Biochemist: A phenylalanine in a loop of the target, a nuclease from Mycoplasmopsis meleagridis, meets several parts of this 70-residue minibinder.

The target sequence is MISLISLLFITSSCNNNFDKPFYKIVSNEIWDIHDGDTFKVTKNKQNYTIRLFGIDTPEINFVKNKIKTNYAIKARTFTENFLKNSPIELTYLKKDFYGRYVCLVKNSKNEDLVYKIALNGFGIVRYADDENYKNPFYIADEELKVYIQKLMTAEKIAKKNKIGIWSNEKLYTKIYS

The starting binder is MPADPPPFESPDQFARLVEYALDNSPNLSGEDRAELRELLRKAEEFRRKGDIDGKLAVAADELISRIRYQ

Folding the sequences together gives this model.
Amino acid sequence: MISLISLLFITSSCNNNFDKPFYKIVSNEIWDIHDGDTFKVTKNKQNYTIRLFGIDTPEINFVKNKIKTNYAIKARTFTENFLKNSPIELTYLKKDFYGRYVCLVKNSKNEDLVYKIALNGFGIVRYADDENYKNPFYIADEELKVYIQKLMTAEKIAKKNKIGIWSNEKLYTKIYS
Amino acid sequence: MPADPPPFESPDQFARLVEYALDNSPNLSGEDRAELRELLRKAEEFRRKGDIDGKLAVAADELISRIRYQ
């Protein structure tokens, strides 16, 4: 049996030493899936904007970049389908300056949304650094560092297999440059 | 509301990211270095106000992303 401390650290690369309980939400509590890495939840009559930890999916912008927008819609569709497997478990990590809740997300199948986004080439690993303490996004928590390394490995697999945004070298450049 | 900004925790973190990019990108073009310096000046102005300008944050993120993949 995983010890209580080990369980807390496993769920707290999802559910860290923060004093907030993790939440379970159902599909009708999720309503604005804005893009692949951002959605809104209404729980107990309060609204929360959820931002995924450590991942950056393409932004939807029909005006400026049709290729970027096409892949942004693919990422959003992936997140929409993932979130249909309720209940959804949110693990709160931090709050950003804009009041968004930076979270990890698991579905009823115990699948990890952030990991799956990276593995399937729907986004890139960003805003989380495990190596350079001078990087403003440096993560000091040892269990989150291990999780970031797991994300980096998933991204490498997607690159190697030319999946999603990695399927064409020129395509990635058009999306993220 | 502007485009979805990076998940900065504070105006200080945003300014530090721009500084970090300047300090850790030695092969920048003169144009990119000048643009980063201007972004830093603006980021410090907004830091003093306790704010992050959303358009500025998006512009900085786009430039830093481009620099990382050159």

What kind of evidence are we discussing?

Structural biologist: All structures and binding effects are computed estimates that experiments would have to confirm. That phenylalanine is the target's Phe97. Each mutant is compared with the parent sequence, the best design so far; mutated residues are the binder's, and their contact partners are the target's.

Biochemist: What does Asp4Phe + Pro6Glu do in the binder's N-terminal loop?

Structural biologist: Asp4 forms a salt bridge with the target's Arg100, near Asp35 and Asp37, while Pro6 rests on Tyr127. The mutant scores far below the parent, with no reliable binding pose. Phenylalanine may suit that charged patch poorly, or the loop may need proline's rigidity.

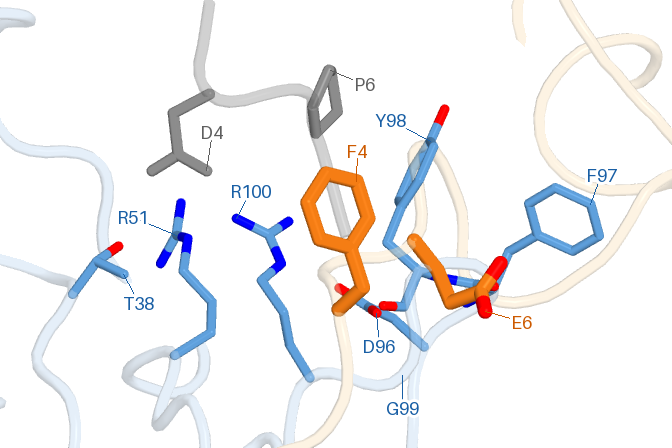
Asp4Phe + Pro6Glu laid over the parent's pose near target Tyr98 and Arg100, with old side chains gray, new ones orange and target residues blue. Only one of the repeated predictions is pictured each time, with dashes for its possible hydrogen bonds; the text counts only contacts that most of the models share.

Biochemist: And Asp4Asn + Pro5Val?

Structural biologist: Besides Asp4's contacts, Pro5 lies against Tyr98 and hydrogen-bonds to Arg100 through its backbone. Predicted affinity increases, making this the parent sequence. Asn4 hydrogen-bonds to Glu59, and Val5 keeps proline's contacts. Removing a negative charge near the target's aspartates plausibly helps, though valine may contribute.

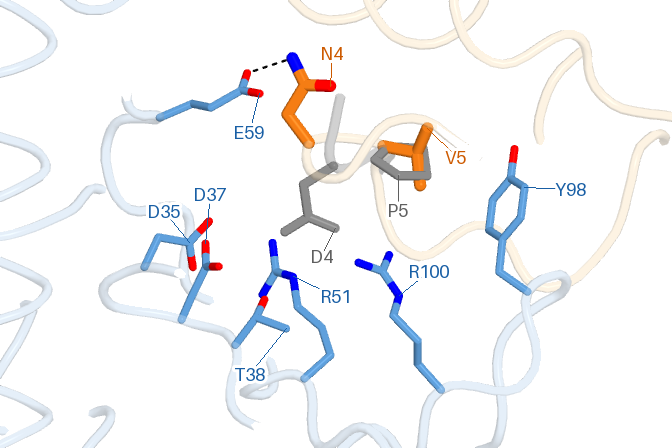
Asp4Asn + Pro5Val beside target Asp35, Asp37, Glu59, Tyr98 and Arg100.

Biochemist: How about Glu9Trp + Pro11Lys?

Structural biologist: Glu9, in the loop, pairs with the target's Lys94, and Pro11, in the first helix, touches Phe97. This mutant is far inferior by the score and has no dependable pose. Losing the salt bridge could be responsible, as could adding lysine near a lysine-bearing strand of the target.

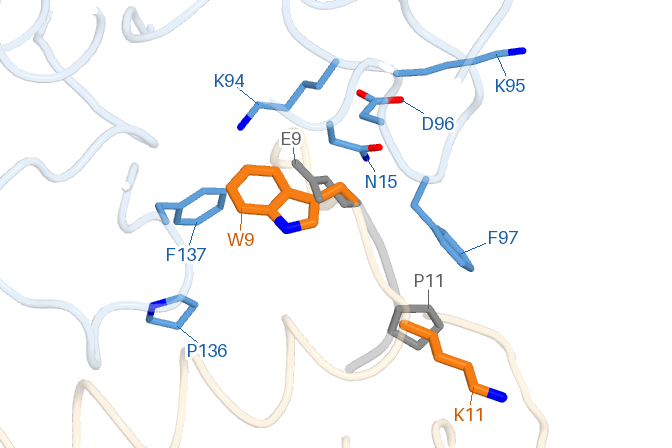
Glu9Trp + Pro11Lys near target Lys94, Lys95 and Phe97.

Biochemist: What happens with Pro7Glu + Arg68Glu?

Structural biologist: The loop's Pro7 sits against Arg51 and Tyr127; Arg68, in the third helix, lies near the like-charged Arg126. The mutant is predicted to bind much more weakly, and its placement is uncertain. Glutamates might seem to complement the target's arginines, but losing proline's shape and packing may outweigh that.

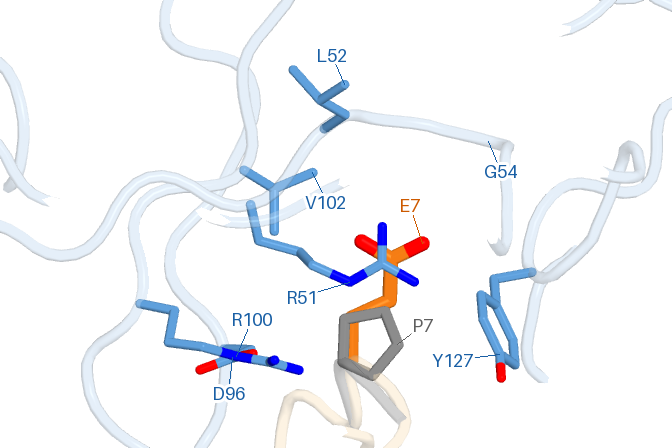
Pro7Glu near target Arg51, Arg100 and Tyr127.

Biochemist: What about Phe8Tyr + Ser65Leu?

Structural biologist: Phe8 makes a backbone-to-backbone hydrogen bond with Phe97 and leans on Phe137. Ser65, in the third helix, only grazes Arg126, Tyr172 and Tyr176. The modelled interaction gets much stronger, and both mutations carry forward. Tyr8 preserves the old contacts, while Leu65 nestles against Ile124, Arg126 and Tyr176. The binder's Asp61 also gains a backbone hydrogen bond with Arg126, and its Tyr69 reaches Tyr176. Filling a largely nonpolar gap is the likely explanation, although neither mutation appears alone.

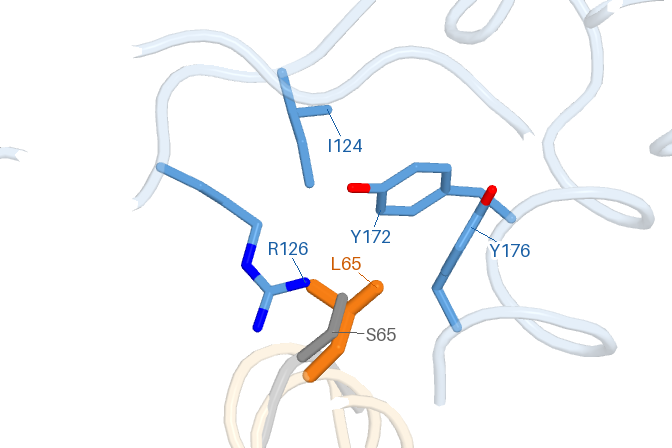
Ser65Leu among target Ile124, Arg126, Tyr172 and Tyr176.

Biochemist: How does Asn4His + Arg66Gln fare?

Structural biologist: Asn4 hydrogen-bonds to Glu59, and Arg66, in the third helix, touches Ser177. The mutant scores below the parent. His4 still meets Glu59 but without the hydrogen bond, Gln66 has no stable partner, and the binder's Tyr69 leaves Tyr176. Any of these losses could matter.

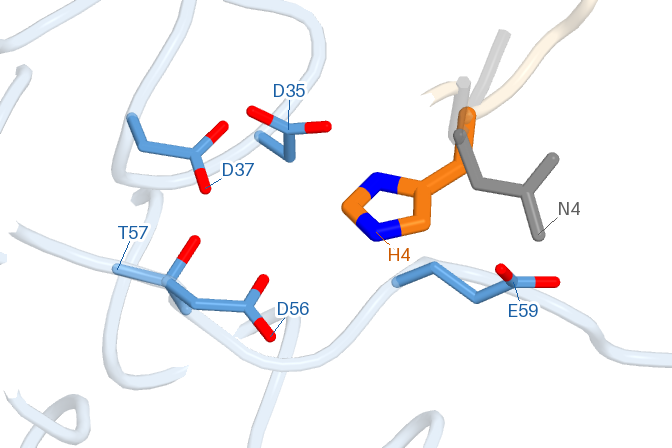
Asn4His near target Asp35, Asp37 and Glu59.

Biochemist: And Tyr8Leu + Glu9Lys?

Structural biologist: Tyr8 engages Phe97 and Phe137, and Glu9 bridges to Lys94. Predicted affinity decreases sharply, and no convincing pose emerges. Lysine would probably repel the target's Lys94, and leucine lacks a ring to lay against Phe137.

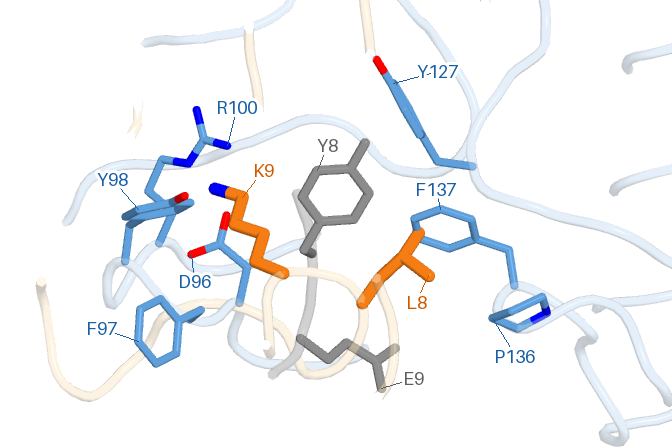
Tyr8Leu + Glu9Lys laid over the parent's pose near target Phe97 and Phe137.

Biochemist: What does Tyr20Ile do in the first helix?

Structural biologist: Tyr20 hydrogen-bonds to the target's Asn132 and covers Lys134, Asn135 and Pro136. The modelled interaction gets much weaker. Ile20 reaches only Pro136. Elsewhere the binder's Ile52 gains Tyr98, but Pro7 loses Arg51, Arg16 loses Pro136, and Asp61 loses its backbone bond with Arg126. Tyrosine's broad ring and hydroxyl seem to secure this target loop as a shorter aliphatic group cannot.

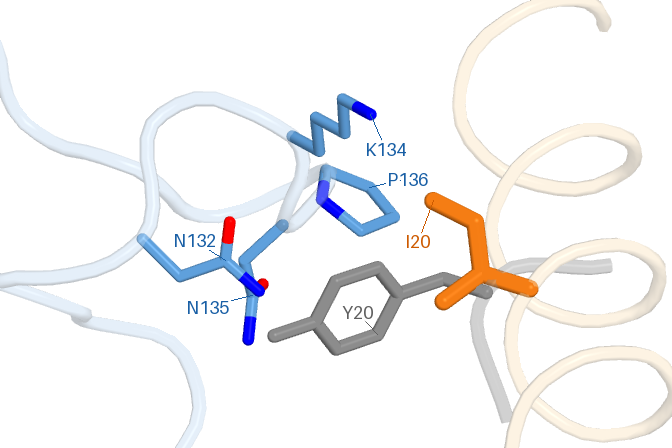
Tyr20Ile beside target Asn132, Lys134, Asn135 and Pro136.

Biochemist: How about Val5Phe + Asp61Gln?

Structural biologist: Val5 contacts Tyr98 and Arg100. Asp61, in the third helix, forms a salt bridge with Arg126 and hydrogen-bonds to Tyr127. This mutant falls far below the parent by the score, without a trustworthy pose. Neutral glutamine cannot supply that salt bridge, and phenylalanine may crowd the loop.

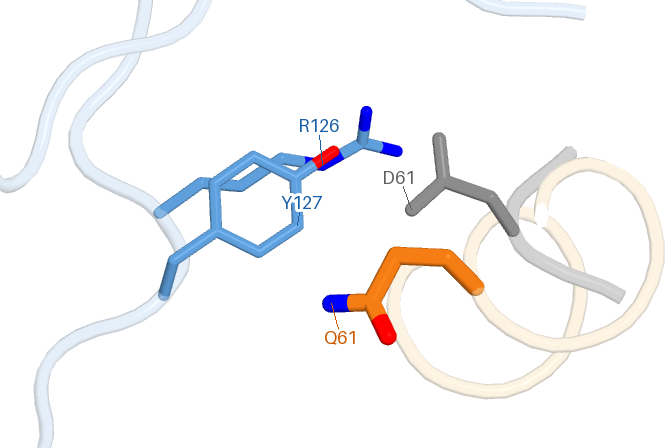
Asp61Gln near target Arg126 and Tyr127.

Biochemist: What about Arg66Lys?

Structural biologist: Arg66 touches the target's final residue, Ser177. Predicted affinity is essentially unchanged, so the parent stays. Lys66 makes no lasting contact, and the binder's Tyr69 lets go of Tyr176. Both contacts therefore look dispensable, which casts suspicion on His4 in Asn4His + Arg66Gln, although glutamine also removes a charge.

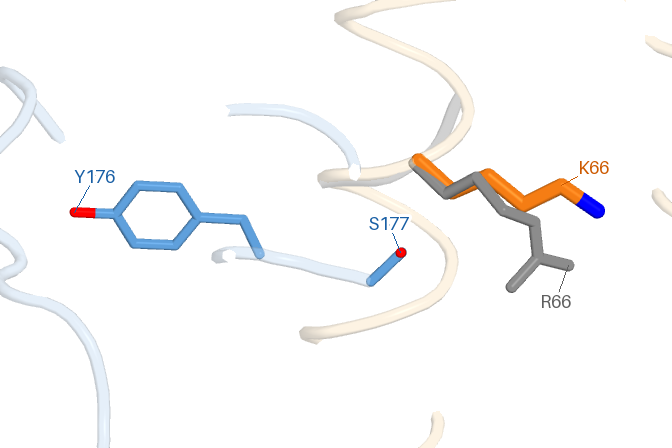
Arg66Lys near target Tyr176 and Ser177.

Biochemist: And Ile52Leu?

Structural biologist: Ile52, in a binder loop, rests on Phe97. The mutant is inferior by the score. Leu52 keeps Phe97 and adds packing and a backbone hydrogen bond with Tyr98. However, the binder's third helix loses hydrogen bonds from Asp61 to Arg126 and from Arg68 to Val125, along with Tyr69's contact with Tyr176. The altered branching may shift the binder, trading a local gain for distant losses.

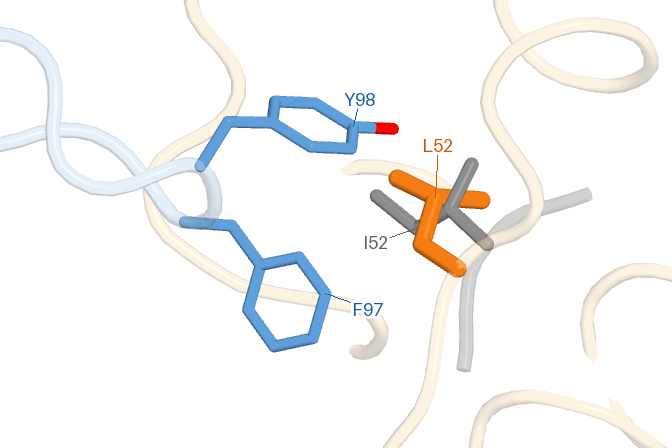
Ile52Leu beside target Phe97 and Tyr98.

Biochemist: What happens with Glu9Arg + Asp61Thr?

Structural biologist: These acids pair with the target's Lys94 and Arg126, respectively. Much weaker binding is predicted, with no well-defined pose. Neither replacement can keep its salt bridge, and arginine brings like charge toward Lys94. Both acids look valuable, though neither is changed alone.

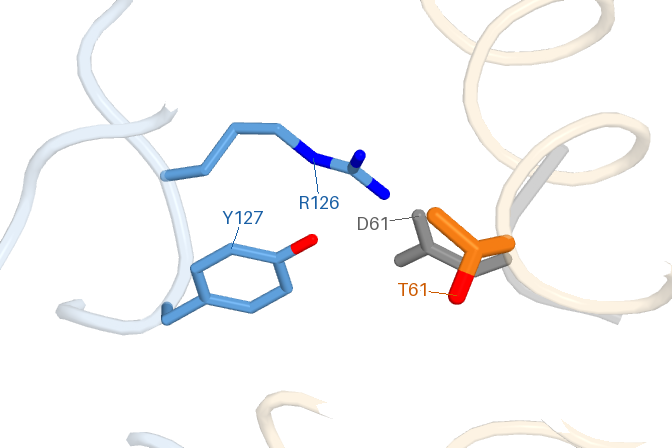
Asp61Thr laid over the parent's pose near target Arg126 and Tyr127.

Biochemist: How does Ile64Ala + Arg68Tyr fare in the third helix?

Structural biologist: Ile64 just brushes Arg126, while Arg68 hydrogen-bonds to the backbone of Val125. The mutant scores far below the parent. Neither new residue holds a steady target contact. Arginine's reach may be useful despite the nearby positive charge, or alanine may undermine the helix's packing; the modest contacts lost don't fully explain so large a drop.

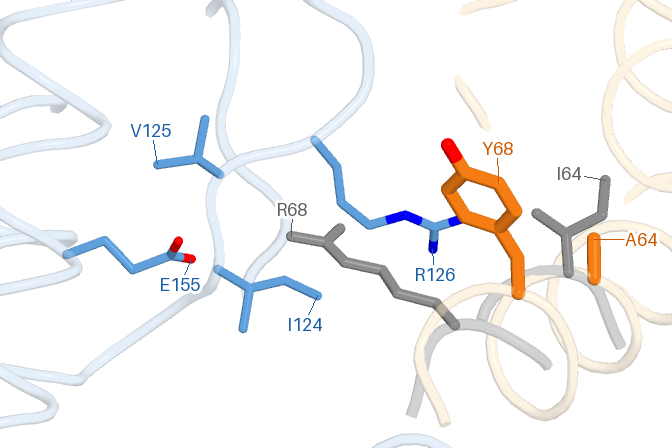
Ile64Ala + Arg68Tyr near target Ile124, Val125 and Arg126.

Biochemist: What does Leu17Met do?

Structural biologist: Leu17, in the first helix, lies against Pro136 and Phe137. The mutant is predicted to bind more tightly and becomes the parent sequence. Met17 has the same partners. The binder's Asp61 now packs against Arg126 and sits clear of the target's Asp56, while Tyr69 loses Tyr176. Flexible, unbranched methionine may fit these rings better and let the binder settle.

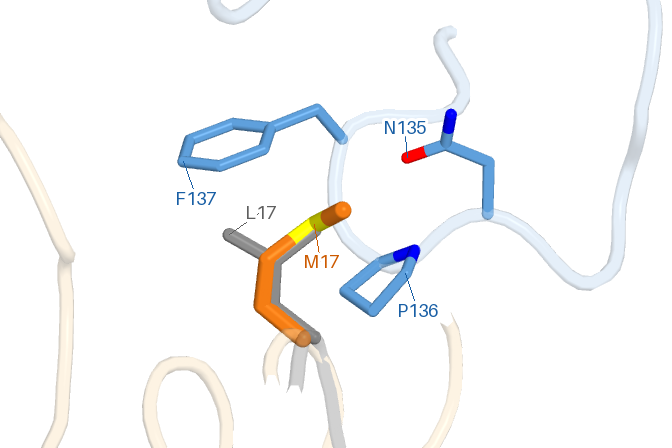
Leu17Met beside target Asn135, Pro136 and Phe137.

Biochemist: And Pro6His + Tyr20Leu?

Structural biologist: Pro6 rests on Tyr127, and Tyr20 spans the target loop from Asn132 to Pro136. Predicted affinity drops steeply, and the pose becomes unreliable. Like isoleucine, leucine lacks the ring and hydroxyl at position 20, which could suffice to explain this; replacing proline may add to it.

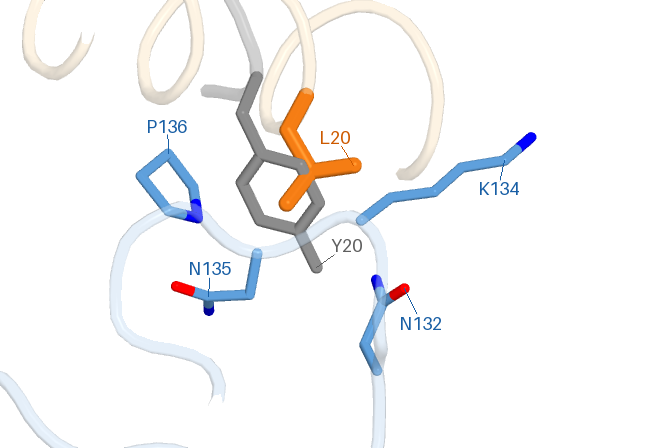
Tyr20Leu near target Asn132, Lys134, Asn135 and Pro136.

Biochemist: What about Met17Leu + Asp51Thr?

Structural biologist: Met17 contacts Pro136 and Phe137, while the binder's loop residue Asp51 only skims Phe97. The modelled interaction gets weaker. Both replacements keep those partners, and the binder's Pro6 gains a backbone hydrogen bond to Arg100. Asp61, though, loses its packing and backbone bond with Arg126 and again lies near Asp56. That fits the preference for methionine seen with Leu17Met alone, although threonine may contribute.

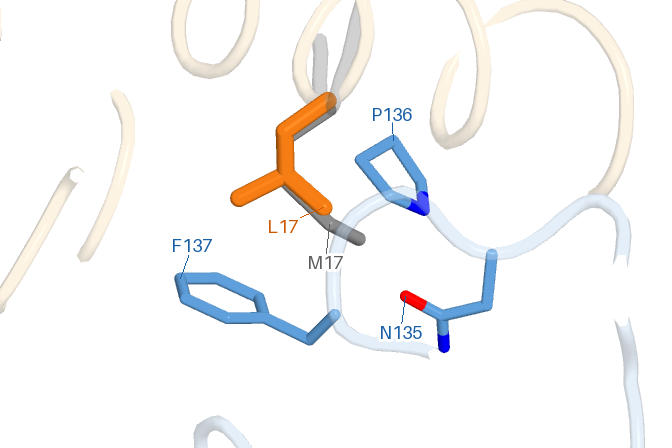
Met17Leu beside target Asn135, Pro136 and Phe137.

Biochemist: How about Glu31Ala + Tyr69Phe?

Structural biologist: Glu31, in the second helix, has no regular target partner; Tyr69, in the third, touches Tyr172. The mutant scores about level with the parent, which is retained. Ala31 likewise makes no steady contact, Phe69 lies against Tyr176 instead, and the binder's Met1 picks up Arg100. The hydroxyl at position 69 appears unnecessary.

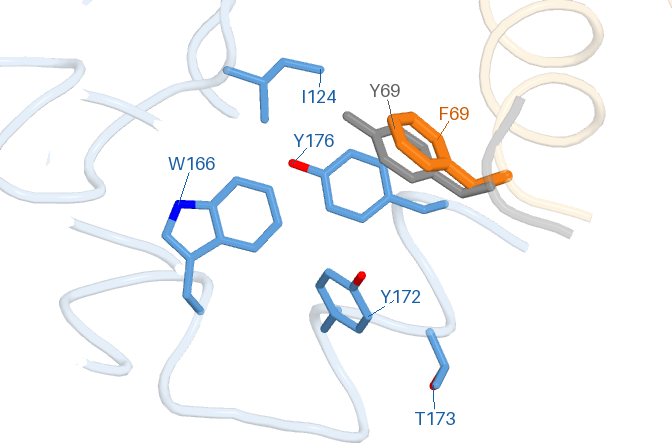
Tyr69Phe near target Tyr172 and Tyr176.

Biochemist: Which design comes out best overall?

Structural biologist: The one carrying Asp4Asn + Pro5Val + Phe8Tyr + Leu17Met + Ser65Leu. It is far superior to the start by the score, with a confidently predicted interface.

Its sequence is MPANVPPYESPDQFARMVEYALDNSPNLSGEDRAELRELLRKAEEFRRKGDIDGKLAVAADELILRIRYQ

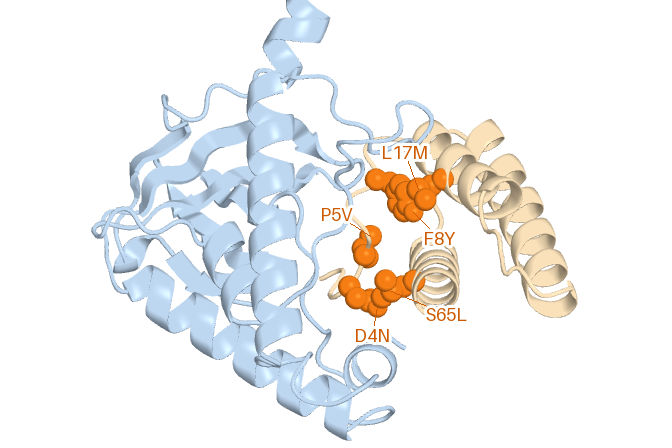
The final complex, with the target pale blue, the binder pale orange and side chains that differ from the start as orange spheres.

Biochemist: So what does this target want from a binder?

Structural biologist: The predictions favor nonpolar packing on its loops, flanked by matched charges. In the binder's N-terminal loop, that means asparagine at 4 beside the target's acidic patch, a compact residue at 5, prolines at 6 and 7 against Tyr127, and an aromatic at 8 pairing its backbone with Phe97. Methionine at 17 and tyrosine at 20 cover the target loop around Pro136, isoleucine at 52 meets Phe97, and leucine at 65 fills the space by Ile124 and Tyr176. The binder's Glu9 and Asp61 complement the target's Lys94 and Arg126, and Arg68 seems worth keeping. Positions 31, 66 and 69 look more forgiving.

The predictions disfavor aliphatic residues at 20, and leucine at 52 despite its extra contacts. They also argue against removing the acids at 9 and 61 or replacing the prolines at 6, 7 and 11, though that evidence comes only from paired mutations.